The target is a transcriptional regulator from the Terrabacteria group, possibly a single domain of it.

Target sequence: MPPKYLENILLQMRRAGLVRGQRGPEGGYVLARPASQISLADVIRAVDGPLANVRGERPEHVGYLGAAQALQQVWIALRASERAILEEVTLEQIAKGELPPRVTELSSDPSAWNSHSPV

Starting nanobody, numbered sequentially: QVQLQESGGGLEQPGGSLRLSCATSGVTSSISAMGWYRQAPGKQRELVATFLPKILAIYADFVEGRFTISRDNAKNTVYLQMNGLRPEDTAVYYCHAHEYGSRPGKIVHYWGQGTQVTVSS

Predicted starting complex, target first:
């Protein structure tokens, strides 16, 4: 992740009250609440904002008007599943390297780690 | 290879201060956390403070603002400034790092040898 994107994420987290600035030669951020009480869903909501969810829009689906309701229901269900996982994972778990069993089970498949690339 | 070496432990009075140092080498961009754990006799090792990945400091609740994690990238060193020491802070303090993704579903942990901190009662 480029450093500018990380700084933007941290600034948005600060605006949402998830982090504060930390004094010191290198600067940095500290959590405003216990790490056990901040989920990845909290971070994503702070970064993505309400507008991303209000539209309910996915760019790859713009051209499917005839099946729009069925595809919309599928994408809503996928998004709900995404949120369920993201609500379960806390910053404390990430810091300790102790992810929930659902996450470790889903990610144990080697094929989940591959990306398909023509080069 | 990731190598971590702690220093700066010792004996202190309640309310005193110590600064722990962790010299690091072999650290790559795959490291996702770097910081400090401690282990008192008969207890499990517990998180004290860590960076995620390089800039977000996370502290255990028991720290209560008394400890500050910092780092000096030019010296490849991570510090733990410990103020307001209490007898219950008596433990071996370990420098720690971990990384994700070197194998599916695996996380790799790296530990130093530890440095003893003793706070007299």
């Amino acid at each position: 992740m480029p450093p500018k994107y990380l700084e933007n994420i941290l600034l948005q987290m600060r605006r949402a009250g998830l982090v504060r600035g930390q004094r010191g030669p290198e600067g940095g951020y500290v959590l405003a609440r216990p790490a056990s009480q901040i989920s990845l869903a909290d971070v994503i909501r702070a970064v993505d904002g309400p507008l991303a969810n209000v539209r309910g829009e996915r760019p790859e689906h713009v051209g499917y008007l005839g099946a729009a309701q069925a595809l919309q229901q599928v994408w809503i269900a996928l998004r709900a599943s995404e949120r369920a996982i993201l609500e379960e994972v806390t910053l404390e778990q990430i810091a300790k390297g102790e992810l929930p069993p659902r996450v470790t089970e889903l990610s144990s498949d080697p094929s989940a780690w591959n990306s398909h690339s023509p080069v | 290879q990731v190598q971590l070496q702690e220093s700066g432990g010792g004996l202190e009075q309640p309310g005193g201060s110590l600064r722990l140092s962790c010299a690091t080498s072999g650290v790559t961009s795959s490291i996702s956390a770097m910081g400090w754990y401690r282990q008192a006799p008969g207890k499990q090792r517990e998180l004290v403070a860590t960076f995620l990945p390089k800039i977000l400091a996370i502290y255990a609740d028991f720290v209560e603002g008394r400890f500050t994690i910092s780092r000096d990238n030019a010296k490849n060193t991570v510090y733990l400034q410990m103020n307001g020491l209490r007898p219950e802070d008596t433990a071996v303090y370990y420098c720690h790092a971990h990384e994700y993704g070197s194998r599916p579903g695996k996380i790799v942990h790296y530990w130093g040898q530890g440095t003893q901190v003793t706070v007299s009662s």

All structures and rankings here are a model's predictions of binding, not measurements.

## Trial 1: I55L

In the binder's CDR2, I55 packs against target Y29 and shares a backbone hydrogen bond with it. With I55L, the design ranks about the same as the starting baseline. Leucine keeps the hydrogen bond but loses the packing, which therefore seems to count for little.

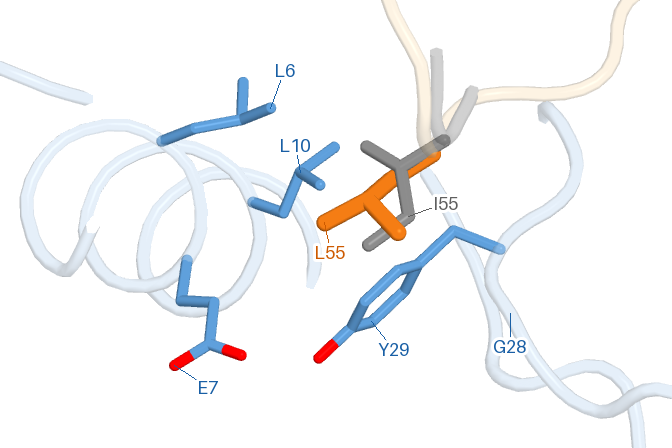
I55L near target L6, L10 and Y29, with the old side chain gray, the new one orange and target residues blue. The close-ups each come from a single predicted structure, whose polar contacts are dashed; the description keeps to bonds found in a majority of the models.

## Trial 2: G105I

G105I adds a branched side chain in CDR3, where glycine only grazes target S107 and W113. The ranking holds steady. Isoleucine packs against W113, while binder Y100 loses its hydrogen bond to the backbone of target I94, so gain and loss may cancel.

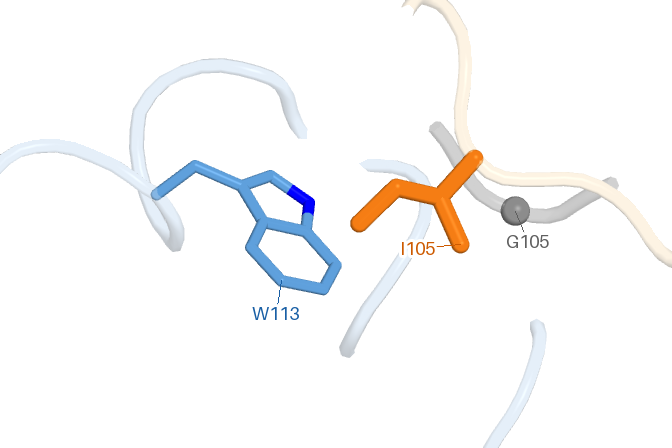
G105I beside target W113, with the old binder laid onto the new pose.

## Trial 3: H109W

H109W enlarges a CDR3 residue that lightly brushes target K96 and G97. The variant ranks worse and is dropped. Tryptophan packs on K96, but binder H98 loses its hydrogen bonds to the backbone of target I94, A95 and G97. The bulky ring probably disturbs a more valuable neighboring interaction.

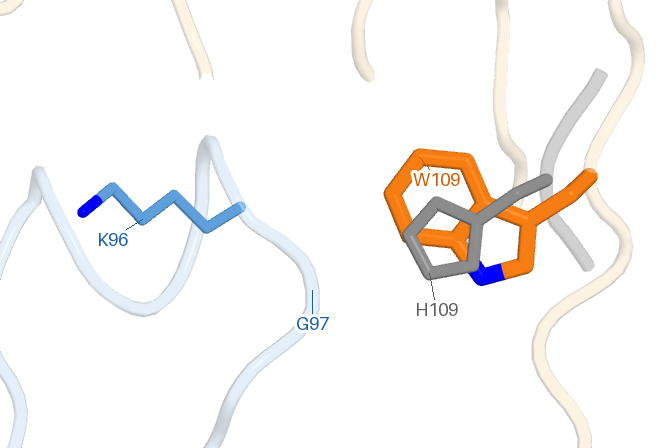
H109W with target K96 and G97.

## Trial 4: A57F

Binder A57, in CDR2, forms a backbone hydrogen bond with Y29 on a target strand. A57F ranks better and becomes the baseline.

Phenylalanine packs against target Q22, E26 and V30, and its backbone now bonds with both Y29 and L31. Elsewhere, binder R71 gains a backbone hydrogen bond to target E26 and binder H109 settles against target G97, while binder I55 loses its contacts with Y29 and L56 leaves V30. The ring likely covers a surface that alanine cannot reach, lying across the valine and the carbon stems of the two polar side chains.

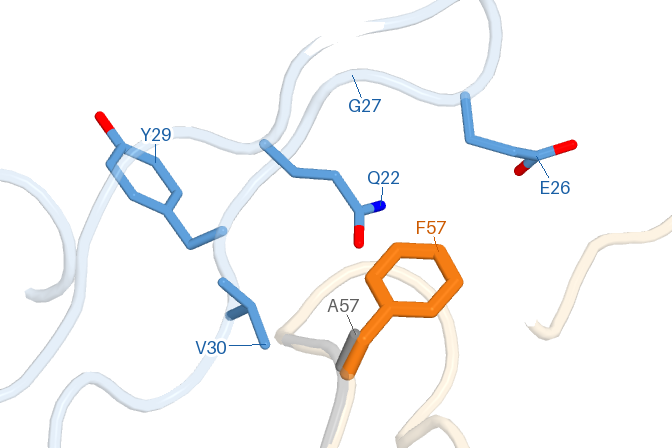
A57F among target Q22, E26, G27, Y29 and V30.

## Trial 5: H98Y

H98, in CDR3, sits at the end of a target helix, hydrogen bonding to the backbone of I94, A95 and G97 and packing on K96 and G97. Changing it to tyrosine, H98Y, gives a better ranking, and the baseline now carries both F57 and Y98.

Tyrosine keeps only the hydrogen bond to I94, but packs against I94 as well as K96 and G97. Binder L52 loses contact with target A95. The larger ring's coverage of the helix end apparently outweighs the lost bonds.

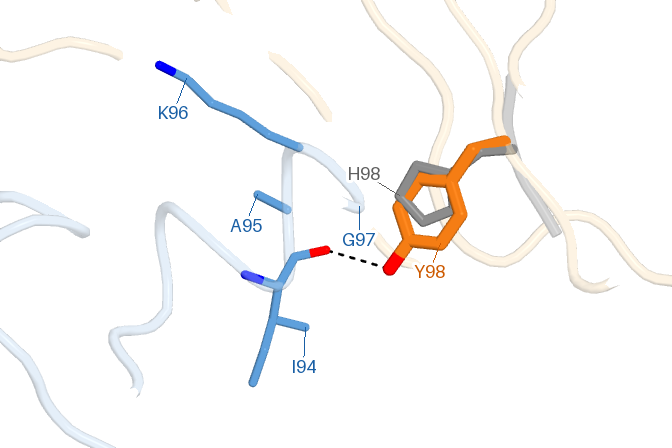
H98Y against target I94, A95, K96 and G97.

## Trial 6: Y98N

Y98N puts a small amide in place of the ring that covers target I94, K96 and G97. This ranks worse, so tyrosine stays.

Asparagine hydrogen bonds to the backbone of target A95 but does none of that packing. Binder L47 replaces Y37 against target K96, and binder Y100 picks up target I94 and L99, yet F57 loses its contacts with target V30 and L31. Removing the ring seems to unsettle the strand contact too.

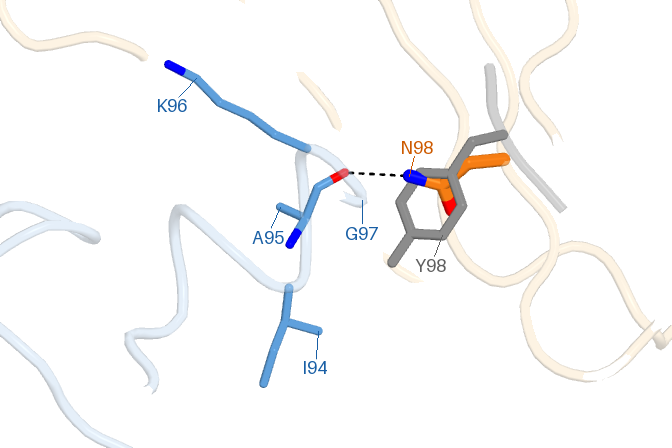
Y98N beside target I94 through G97.

## Trial 7: F57Y

F57Y adds a hydroxyl to the binder ring resting on target Q22, E26 and V30. The result ranks level with the baseline, which keeps F57. Tyrosine preserves both backbone bonds and the packing on Q22 and V30, and it hydrogen bonds to E26. The shared aromatic ring is probably what matters.

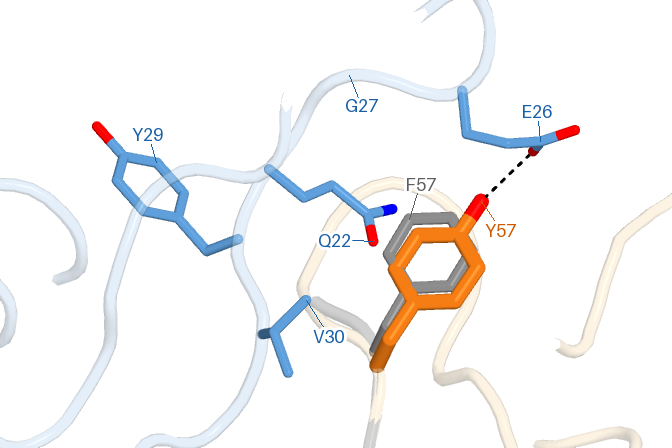
F57Y with target Q22, E26, Y29 and V30.

## Trial 8: F57R

F57R brings a positive charge to where the binder's ring meets target Q22, V30 and the acidic E26. The design ranks worse.

Arginine forms a salt bridge with E26 and hydrogen bonds to Q22 and the G27 backbone, while binder T50 gains contact with target A95. However, the ring's packing and the backbone bond to target L31 are gone. Polar contacts must compete with water, which may be why they fail to repay that loss.

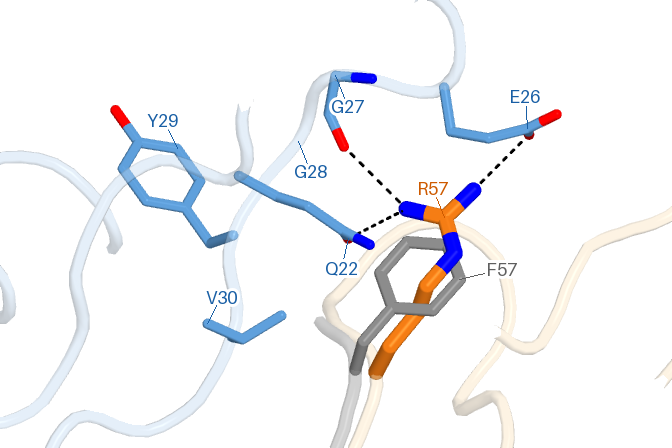
F57R near target Q22, E26, G27 and V30.

## Trial 9: P104L

Binder P104, in CDR3, rests against target W113. P104L leaves the ranking essentially unchanged. Leucine packs on the same tryptophan, suggesting that this contact does not depend on proline's rigidity.

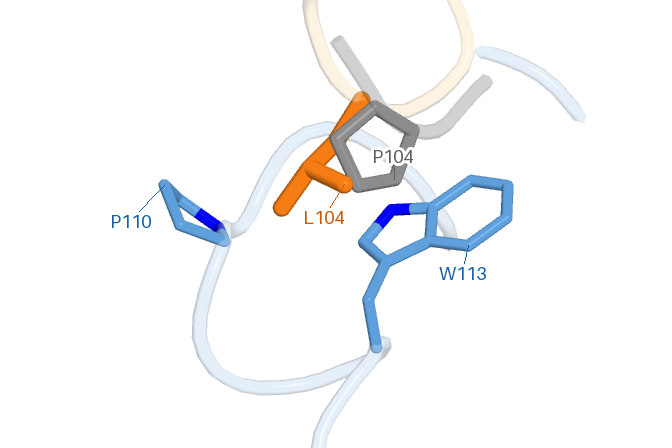
P104L beside target P110 and W113.

## Trial 10: Y98E

Y98E places an acid near target K96, replacing the tyrosine that packs there and bonds to the I94 backbone. It ranks far worse. The model cannot place the binder reliably, so new contacts are unknown. Plausibly, the ring is missed and a negative charge is unwelcome near the carbonyl oxygens at the helix end.

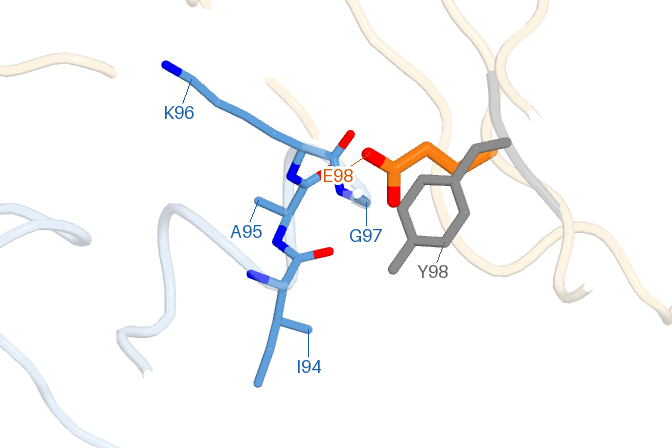
Y98E near target I94 through G97, with the variant laid onto the earlier design's pose.

## Trial 11: Y98S

With Y98S, the binder keeps a hydroxyl but gives up the ring lying on target I94, K96 and G97. The variant falls to a far worse ranking, again without a trustworthy pose. Serine is neutral, so charge is not needed for such a drop, and loss of the ring is the likelier common cause. The contacts do not explain why asparagine suffers less.

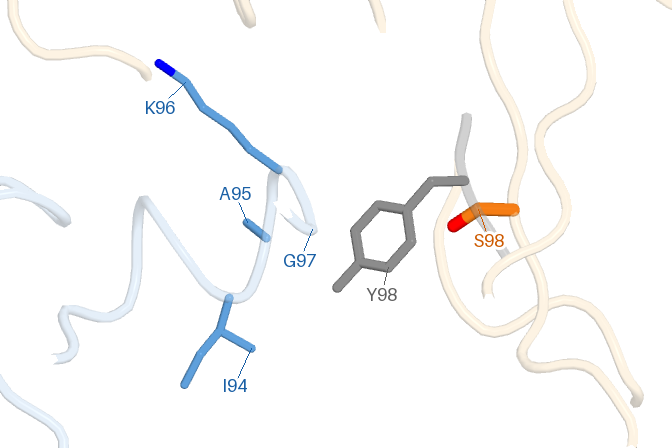
Y98S with target I94, A95, K96 and G97.

## Trial 12: F57S

F57S shrinks the binder side chain that spans target Q22, E26 and V30. The outcome is a worse ranking. Serine keeps both backbone bonds, to target Y29 and L31, but loses the packing. This points to the ring itself contributing beyond the strand pairing.

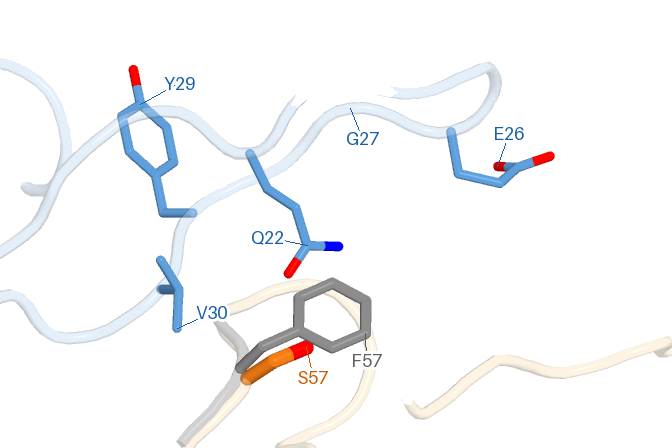
F57S among target Q22, E26, Y29 and V30.

## Trial 13: G105W

In the baseline, binder G105 only skims target W113. G105W ranks about the same and is not kept. Tryptophan packs against target S107, S108, P110 and W113, and binder L56 gains target L10 and V19. The contacts do not explain why so much added packing brings no benefit.

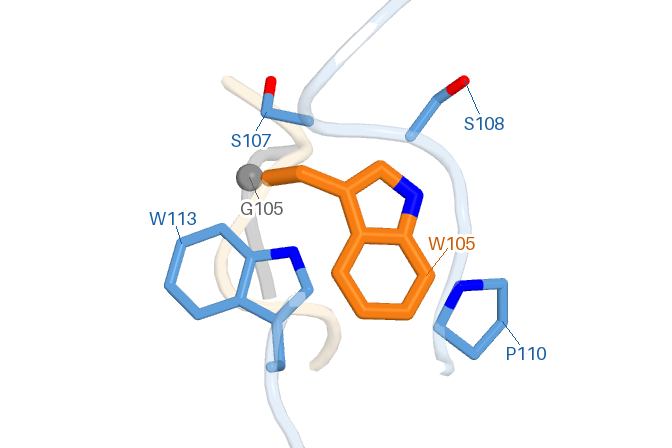
G105W with target S107, S108, P110 and W113.

## Trial 14: I55V

I55V trims one carbon from binder I55, which now leans on L6 in a target helix. The ranking shows no real change. Valine still reaches L6, so the extra carbon appears dispensable.

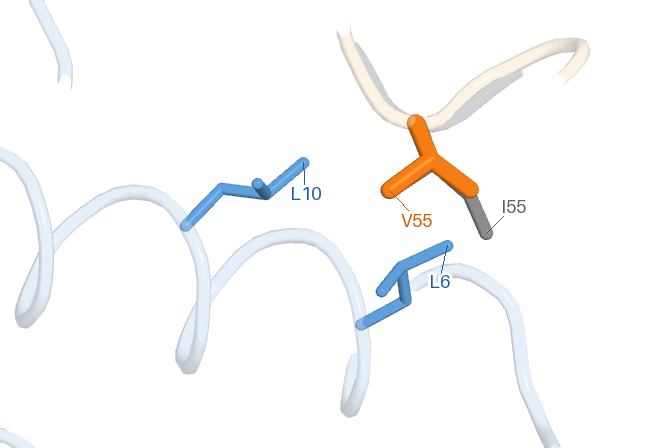
I55V near target L6 and L10.

## Trial 15: G105A

G105A adds a methyl group at the binder's glancing contact with target W113. The variant ranks alongside the baseline. Alanine packs on W113, but as with isoleucine and tryptophan, filling this space seems to earn little.

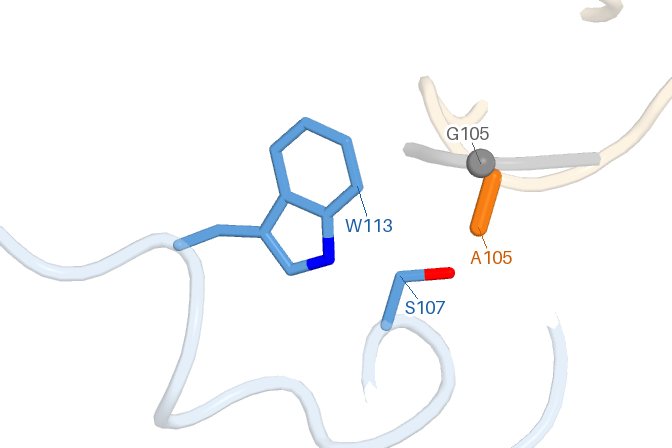
G105A beside target S107 and W113.

## Trial 16: Y98D

Y98D swaps the binder tyrosine on target I94, K96 and G97 for a short acid. The design ranks far worse, and no dependable pose emerges. As with glutamate, any attraction to K96 apparently cannot make up for the missing ring.

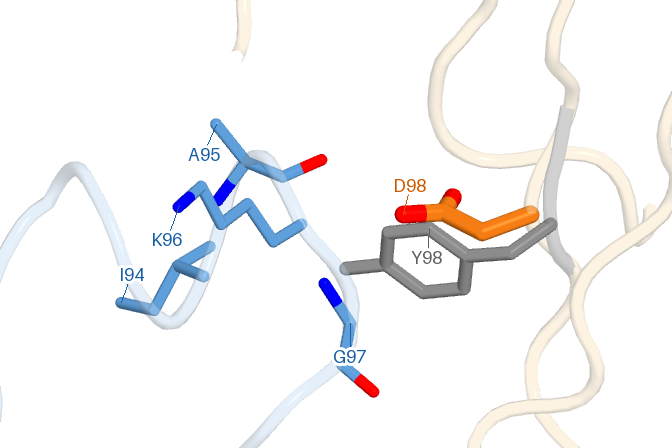
Y98D near target I94 through G97, with the variant overlaid on the earlier design's pose.

## Trial 17: I58V

Binder I58, in CDR2, packs on target L31. Shortening it with I58V makes no appreciable difference to the ranking. Valine maintains the contact, so a smaller branched hydrophobe seems sufficient.

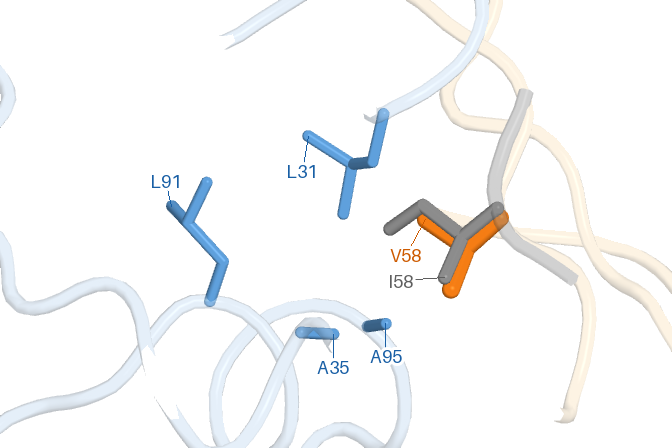
I58V with target L31, A35, L91 and A95.

## Trial 18: Y59N

Y59N removes the CDR2 ring at position 59, which packs against target V30. It ranks on a par with the baseline. Asparagine hardly reaches V30, while binder R71 gains a salt bridge with target E26. Either that bridge compensates, or this ring contributes little.

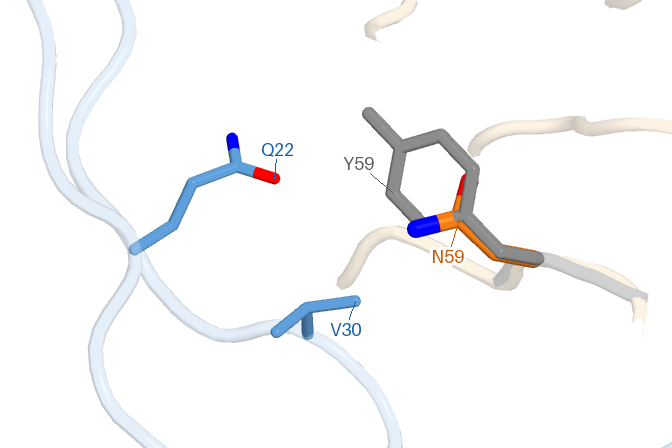
Y59N near target Q22 and V30.

## Trial 19: P104Q

P104Q sets a polar side chain where binder proline meets target W113. The ranking stays about where it is. Glutamine also packs on W113, suggesting that this position tolerates varied chemistry.

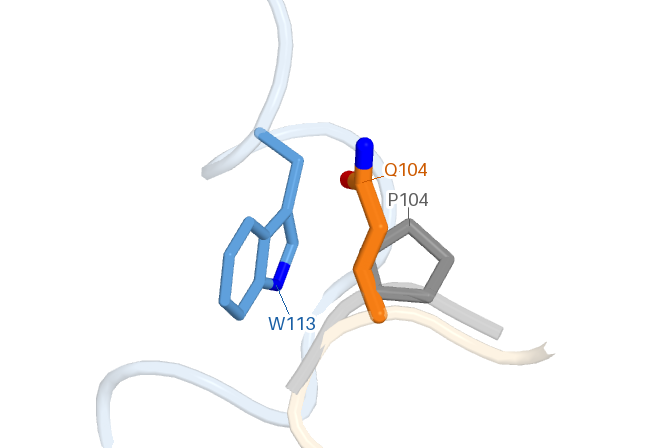
P104Q beside target W113.

## What the predictions favor

The best design carries A57F and H98Y. It ranks far better than the start, although its predicted interface is only moderately confident.

Final nanobody: QVQLQESGGGLEQPGGSLRLSCATSGVTSSISAMGWYRQAPGKQRELVATFLPKILFIYADFVEGRFTISRDNAKNTVYLQMNGLRPEDTAVYYCHAYEYGSRPGKIVHYWGQGTQVTVSS

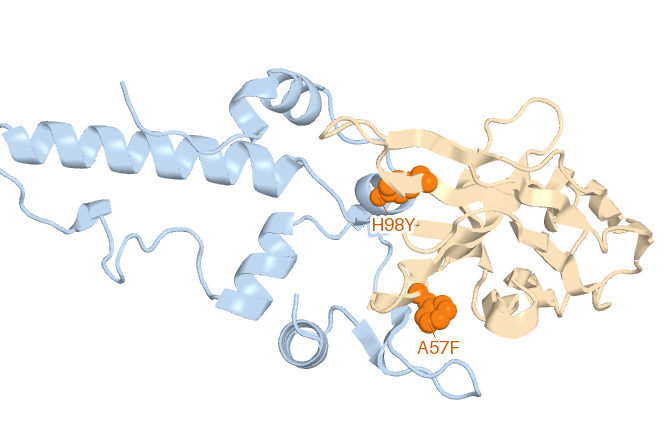
The final complex, with the target pale blue, the binder pale orange and the changed side chains as orange spheres.

The predictions favor two aromatic anchors on the binder. Position 57 suits phenylalanine or tyrosine, covering target Q22 and V30 beside E26 while its backbone pairs with Y29 and L31. Position 98 does best with tyrosine, lying over target I94, K96 and G97 and hydrogen bonding to the I94 backbone.

Other binder positions look more forgiving. Similar aliphatic residues serve at 55 and 58, position 59 accepts asparagine, and the edits at 104 and 105 around target W113 bring no predicted gain.

The edits to avoid are small or charged replacements for either anchor, especially serine or an acid at 98, and tryptophan at 109, which appears to disrupt the bonding at 98. On this target, ring packing at the two anchors is predicted to do more for binding than added polar contacts.